# Fitting a minibinder to an acidic and hydrophobic site

How does one small protein satisfy a cluster of carboxylates and a hydrophobic surface right beside it? Charged groups need water or a polar partner, while nonpolar ones favor burial. That is our problem on a nucleotidyltransferase from an Omnitrophica bacterium.

Here is the target: MVKKAEEVDSLIKSFAEELKKEIPVQKIYLFGSYATGNPEPGSDIDLIVVSSFFAKGRHISHMQYLFRKASKISTLIEPIPATPSEVKNPDKRVFIGQIIKTAKSYNFALK

And here is our starting minibinder, 72 residues long: DPDEAADAKITLNTDLPTDRLYVIRRVRRAARRKGSLAAARRRFRRMTRRASPAARRELRSLFRSLFGVDVD

Folding the sequences together gives this model.
């Protein structure tokens, strides 16, 4: 079944709360079919997770970490790690710069 | 497939780590949706066809990290 927007928002917020137990979460971007309004049954919840924690270490390790945390919430969540600097003024010719223009953002106060 | 249509609209620079992660994420999705490592290998070959030799080495390493086997 296609998930309703409020259900997707709830899953994203739950995922962010799980992450915040261990790392700061500055922002999450929703992109893909749920962001553009064309989801189908089985569509993934495509997320970019923005955290300063990802500034050090290997990108693949950060992505695997995010997959482990996402699996506790929903197997439809497909996260990609990013740093604040990577999203601040992204090059429009690379992945992040291309999708941020139409992404839905979820902002999290650091506390 | 809306994911393939979306992929076709994105210009990737696989010399950048974040763009390589996008590729490997799509490859993982192919394996998961088809239940098949063969599907993941086909997606990998298609998405990495124009990658530089250095980027391809990194992408093969990412595939190995994700699936526990070499792509070839």
């Amino acid at each position: 079944m296609v998930k309703k927007a409020e259900e997707v928002d709830s899953l994203i917020k739950s995922f962010a709360e799980e992450l915040k137990k261990e790392i700061p979460v500055q922002k999450i971007y929703l992109f893909g079919s749920y962001a553009t309004g064309n989801p189908e049954p089985g569509s993934d919840i495509d997320l970019i997770v923005v955290s300063s924690f990802f500034a050090k270490g290997r990108h693949i390790s950060h992505m695997q970490y995010l997959f482990r945390k996402a699996s506790k919430i929903s197997t439809l969540i497909e996260p990609i790690p990013a740093t604040p600097s990577e999203v601040k003024n992204p090059d429009k010719r690379v992945f992040i710069g291309q999708i941020i223009k139409t992404a839905k953002s979820y902002n999290f106060a650091l506390k | 497939d809306p994911d393939e249509a979306a992929d076709a609209k994105i210009t990737l620079n696989t010399d950048l780590p974040t763009d390589r992660l996008y590729v490997i994420r799509r490859v993982r999705r192919a394996a998961r949706r088809k239940g098949s490592l063969a599907a993941a290998r086909r997606r990998f070959r298609r998405m990495t066809r124009r990658a530089s030799p250095a980027a391809r080495r990194e992408l093969r390493s990412l595939f190995r990290s994700l699936f526990g086997v070499d792509v070839d």

Every structure and binding outcome we discuss is computed, and none has been measured.

At the start, the binder's helix 2 lays Leu21 and Tyr22 on the hydrophobic surface and points arginines at the target's Asp44, Asp46 and Glu78. Each trial modifies the best design so far, which we call the parent sequence.

## Trial 1: I10M, D19E and R28S

We begin with three substitutions. The binder's Ile10 rests on target Phe95 and Ile99, its Asp19 hydrogen-bonds to the Phe95 backbone, and its Arg28 lies against target Phe67 while pairing with Glu78.

With the parent sequence as the baseline, the trio sharply lowers predicted affinity. No reliable bound arrangement emerges, so we cannot inspect contacts or single out a culprit.

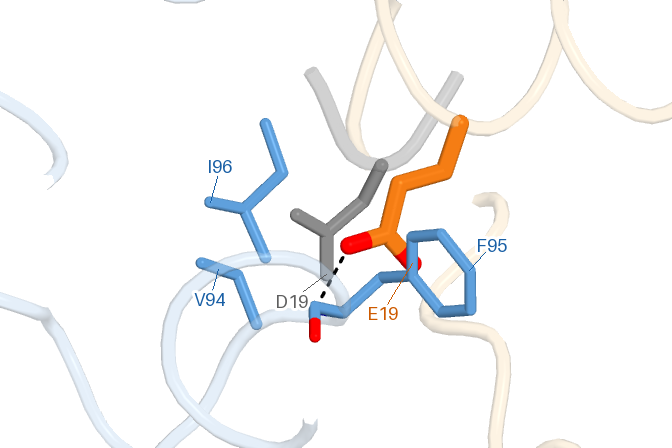
D19E beside target Val94, Phe95 and Ile96, with the old side chain gray, the new one orange and target residues blue. In every panel, a dashed line is a polar contact in that particular model; the text counts only contacts that most of the models share.

## Trial 2: L16Y

Leu16, in a binder loop, leans on target Val94. We make it tyrosine.

The computed verdict is stabilizing for binding, and L16Y is carried forward. Tyrosine still meets Val94, and binder Tyr22 gains a contact with target Ile80. The broad ring may seat the loop better.

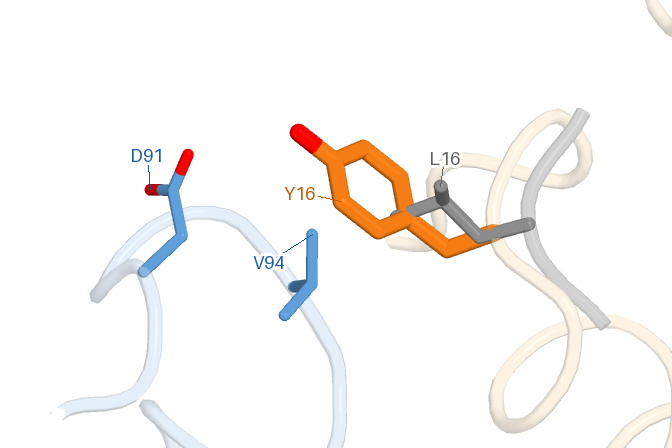
L16Y with target Asp91 and Val94.

## Trial 3: T11K and R25M

The binder's loop residue Thr11 makes a backbone hydrogen bond to target Gln98. On helix 2, Arg25 forms a salt bridge with target Asp46, bonds to the Glu78 backbone and lies along Glu78 and Ile80.

Together, T11K and R25M make predicted binding much stronger, and both stay. Lys11 keeps the backbone bond, while Met25 keeps the packing without the polar interactions. Perhaps a nonpolar chain is cheaper to bury beside Ile80, but we cannot divide the credit.

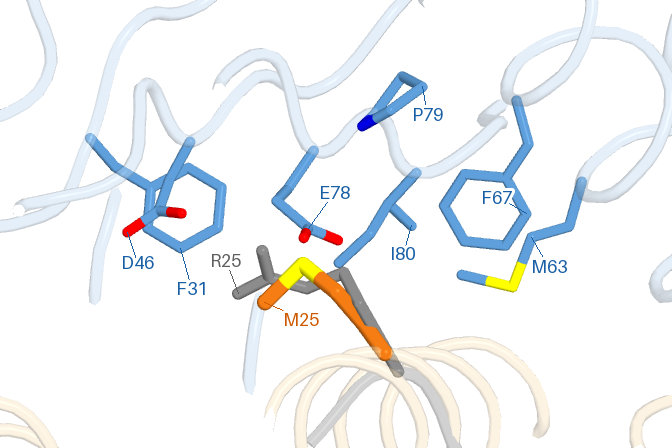
R25M among target residues including Asp46, Met63, Glu78 and Ile80.

## Trial 4: R29Y and R32K

Further along helix 2, Arg29 pairs with target Asp44 and Asp46, and Arg32 with Asp44 and Glu78.

For the R29Y and R32K variant, modelled affinity decreases relative to the parent sequence. Tyr29 and Lys32 bond to the target backbone at Gly42 and Thr75 respectively, and Lys32 retains Glu78. Binder Arg26 picks up Asp46, but positions 29, 32 and 33 all lose their salt bridges to Asp44, which probably outweighs the gains.

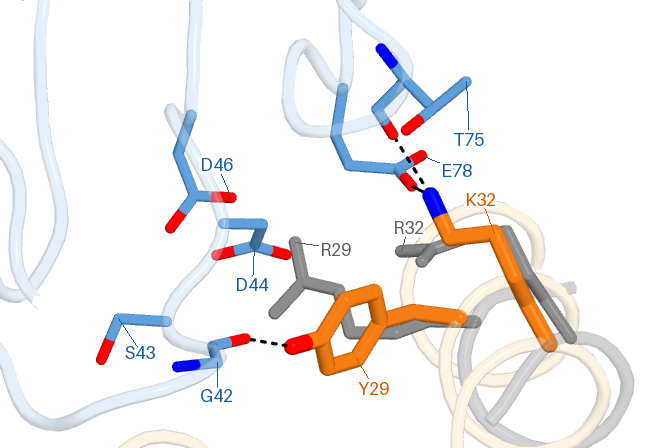
R29Y and R32K near target Gly42, Asp44, Asp46, Thr75 and Glu78.

## Trial 5: I24T

Ile24, also on helix 2, only grazes target Ile60 and Met63.

Set against the parent sequence, I24T is predicted to be about equivalent, and we leave it behind. Threonine settles against Met63. A marginal contact apparently tolerates a smaller, more polar residue.

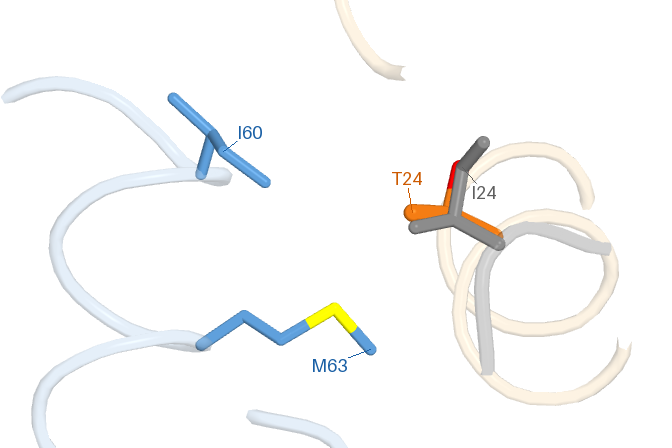
I24T with target Ile60 and Met63.

## Trial 6: R32H and R33Q

Binder Arg32 bridges target Asp44 and Glu78. Its neighbor Arg33 pairs with Asp44 and bonds to the backbone of target Gly42.

From the parent baseline, these substitutions lower expected affinity. His32 finds no lasting partner, and Gln33 merely brushes Gly42 and Asp44. Shorter, largely neutral side chains seem poor replacements opposite these carboxylates.

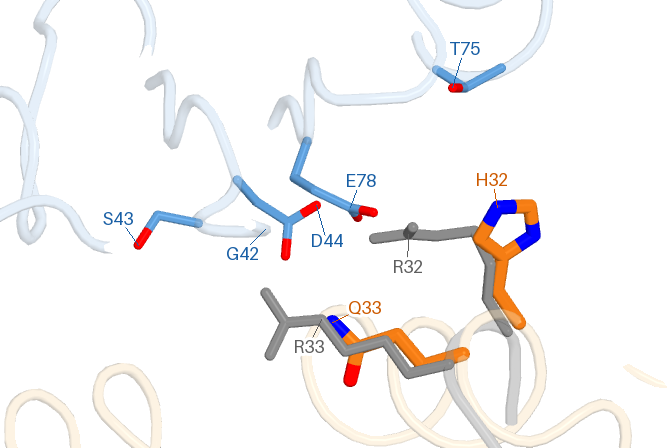
R32H and R33Q near target Gly42, Asp44 and Glu78.

## Trial 7: D19L and L66F

Binder Asp19 touches target Val94 and Phe95 and accepts a hydrogen bond from the latter's backbone. Leu66, on helix 4, scarcely reaches target Gln64.

The predicted verdict on this pair is strongly destabilizing for binding. Phe66 now contacts target Ile60 and Gln64, and Leu19 still touches Phe95, but its side chain cannot hydrogen-bond. That loss is a plausible cause, although Phe66 may contribute.

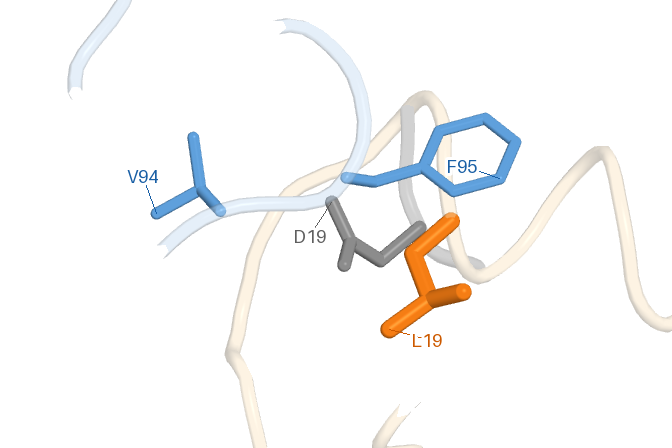
D19L with target Val94 and Phe95.

## Trial 8: Y16I

We return to binder Tyr16, resting on target Val94, and try isoleucine.

Y16I makes modelled binding much weaker. Ile16 holds no consistent contact, and the binder sits differently on the target. Since leucine and tyrosine both reach Val94, isoleucine's branching near the backbone may be what this loop cannot accommodate.

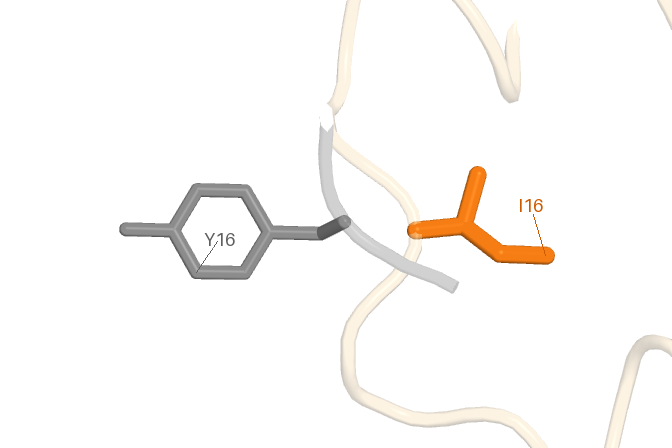
Y16I, with the parent binder laid onto the variant's pose and no target residue near enough to draw.

## Trial 9: D19K, L21I and R28D

All three lie on helix 2. Asp19 holds the target's Phe95 backbone, Leu21 nestles among target His59, Met63, Ile80 and Pro81, and Arg28 meets Phe67 and Glu78.

This variant's predicted affinity falls far below that of the parent sequence, and the binder cannot be placed with confidence. The charge reversals are natural suspects, since one would set an acid against Glu78, but no substitution is isolated.

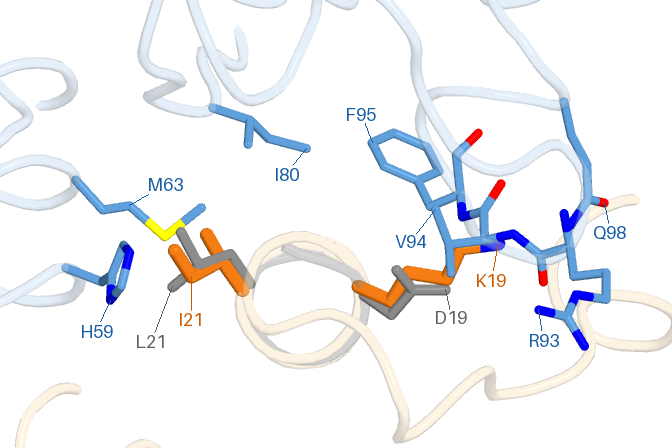
L21I and D19K laid onto the parent's pose, near target His59, Met63, Ile80, Val94 and Phe95.

## Trial 10: L21F

Now we change only binder Leu21, in its pocket of target His59, Met63, Ile80 and Pro81.

Compared with the parent sequence, L21F is computed to bind worse. The ring touches the same residues, but contacts shift elsewhere, and binder Ile10 leaves target Phe95. The extra bulk may nudge the binder out of register.

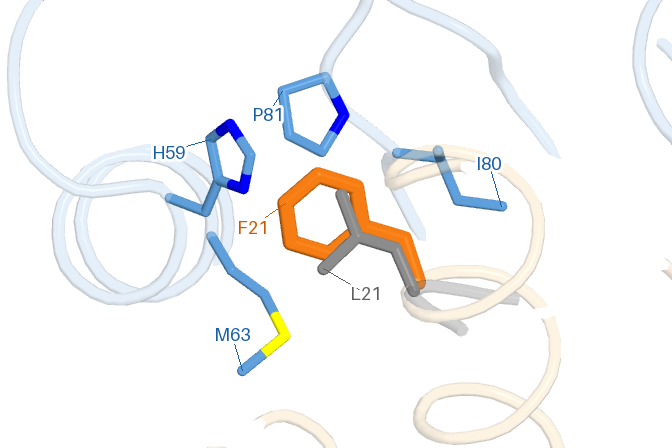
L21F with target His59, Met63, Ile80 and Pro81.

## Trial 11: L12F

The binder's loop residue Leu12 just skims target Phe95.

L12F keeps predicted affinity near the parent baseline and is not retained. Phenylalanine only grazes target Gln98, so this position probably lies too far out for a ring to matter.

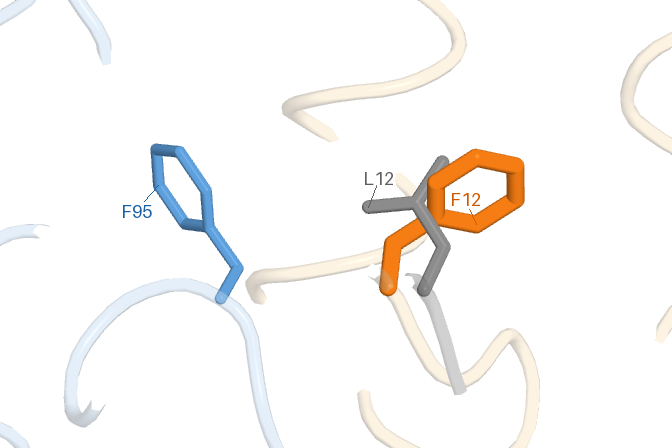
L12F with target Phe95.

## Trial 12: A6E, I24M and L62D

Ala6, on binder helix 1, has no regular partner. Ile24 lightly touches target Ile60 and Met63, and Leu62, on helix 4, rests on Ile60.

The computed verdict is stabilizing for binding, and all three join the parent sequence. Glu6 reaches target Ser33 and Thr36, hydrogen-bonding to the latter, while Met24 and Asp62 both contact Ile60. Binder Asp3 also gains a backbone hydrogen bond to target Glu40. This polar foothold could explain the gain, though the credit belongs to the set.

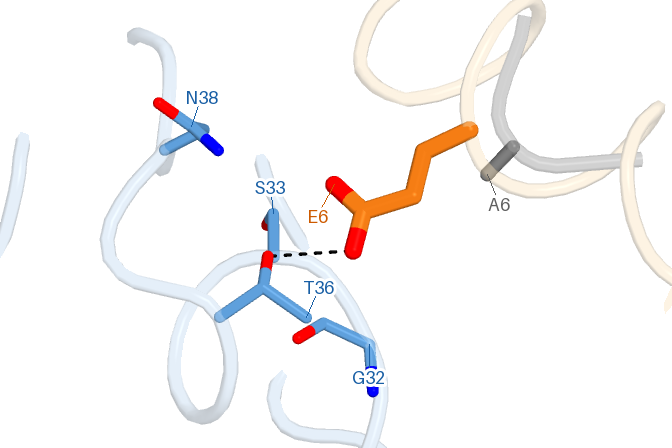
A6E with target Gly32, Ser33, Thr36 and Asn38.

## Trial 13: K11R and D19V

Binder Lys11 has its backbone bond to target Gln98, and Asp19 its bond to the target's Phe95 backbone.

K11R with D19V makes expected binding weaker. Arg11 has no persistent contact, and Val19 touches Phe95 without bonding to it. Either missing hydrogen bond could be responsible.

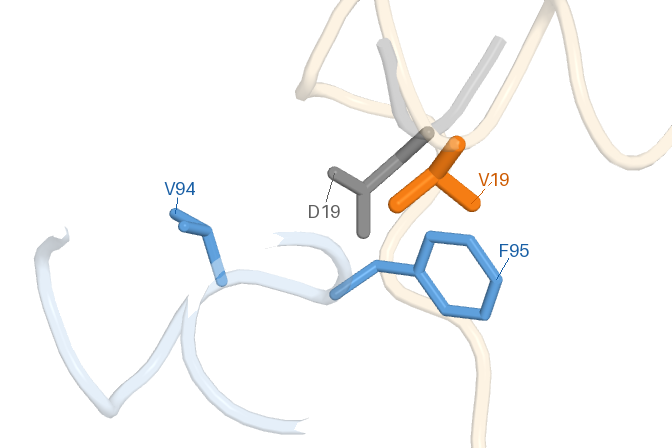
D19V with target Val94 and Phe95.

## Trial 14: Y22F

Tyr22, on helix 2, sits among target Phe31, Ile80 and Phe95. We remove its hydroxyl.

The variant's modelled affinity roughly matches that of the parent sequence, so tyrosine stays. Phenylalanine keeps the same neighbors, suggesting that the ring does the work.

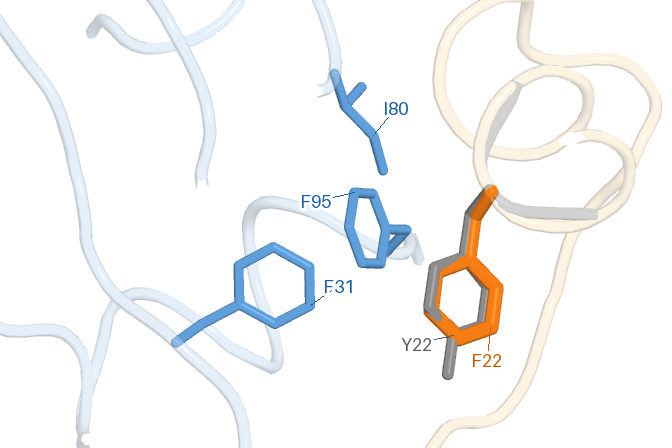
Y22F with target Phe31, Ile80 and Phe95.

## Trial 15: D62H

Asp62, on binder helix 4, lies against target Ile60.

Against the parent sequence, D62H is predicted to be about equivalent and is not adopted. Histidine touches Ile60 just as aspartate and leucine do, so this contact seems to need no particular charge.

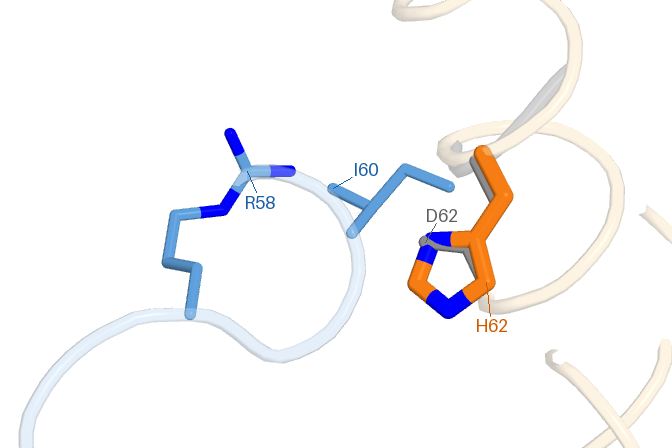
D62H with target Arg58 and Ile60.

## Trial 16: I10G and L21R

Binder Ile10 covers target Phe95 and Ile99, while Leu21 fills the pocket around target Met63 and Ile80.

With the parent sequence as the baseline, the pair lowers predicted affinity. Arg21 gains a salt bridge to target Glu86 and a bond to the Pro81 backbone, but Gly10 loses touch with the target. The new bonds probably fail to repay the lost packing, the cost of burying a charge, or both.

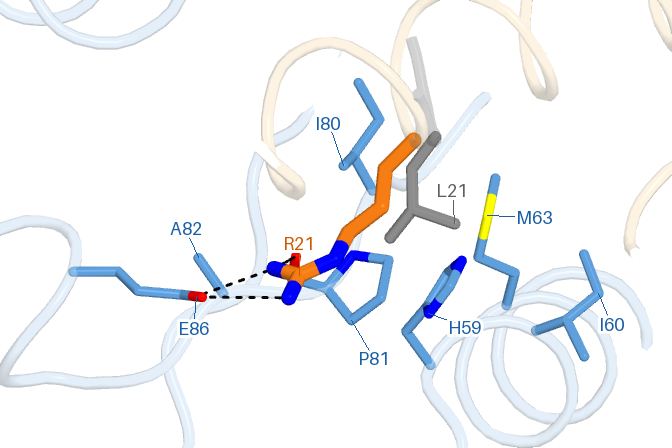
L21R among target residues including His59, Met63, Ile80, Pro81 and Glu86.

## What this target wants

Our best design carries A6E, T11K, L16Y, I24M, R25M and L62D. It is predicted to bind far better than the start, with a confidently modelled interface.

Here is its sequence: DPDEAEDAKIKLNTDYPTDRLYVMMRVRRAARRKGSLAAARRRFRRMTRRASPAARRELRSDFRSLFGVDVD

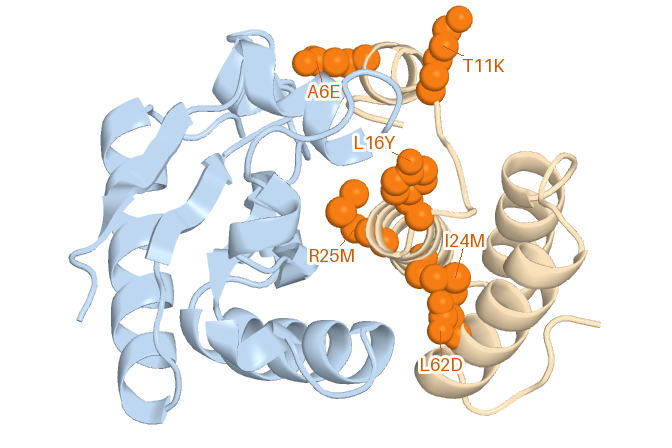
The final complex, with the target pale blue, the binder pale orange and side chains that differ from the start as orange spheres.

The predictions favor a helix 2 whose chemistry changes along its length. At the hydrophobic end, they favor Leu21 in the pocket, an aromatic ring at 22, and Asp19 bonded to the target's Phe95 backbone, although Asp19 is only ever replaced alongside other substitutions. Methionine at 25, introduced with Lys11, suits the middle. At the acidic end, they favor keeping the arginines at 28, 29, 32 and 33 opposite target Asp44, Asp46 and Glu78, again on evidence from combined substitutions.

Around that helix, the favored binder sets Tyr16 on target Val94, Ile10 on target Phe95 and Ile99, and Glu6 by target Thr36. Binder positions 12, 24 and 62 look tolerant. The predictions argue against isoleucine at 16, extra bulk at 21, and combinations that give up the Asp19 hydrogen bond or the salt bridges to target Asp44.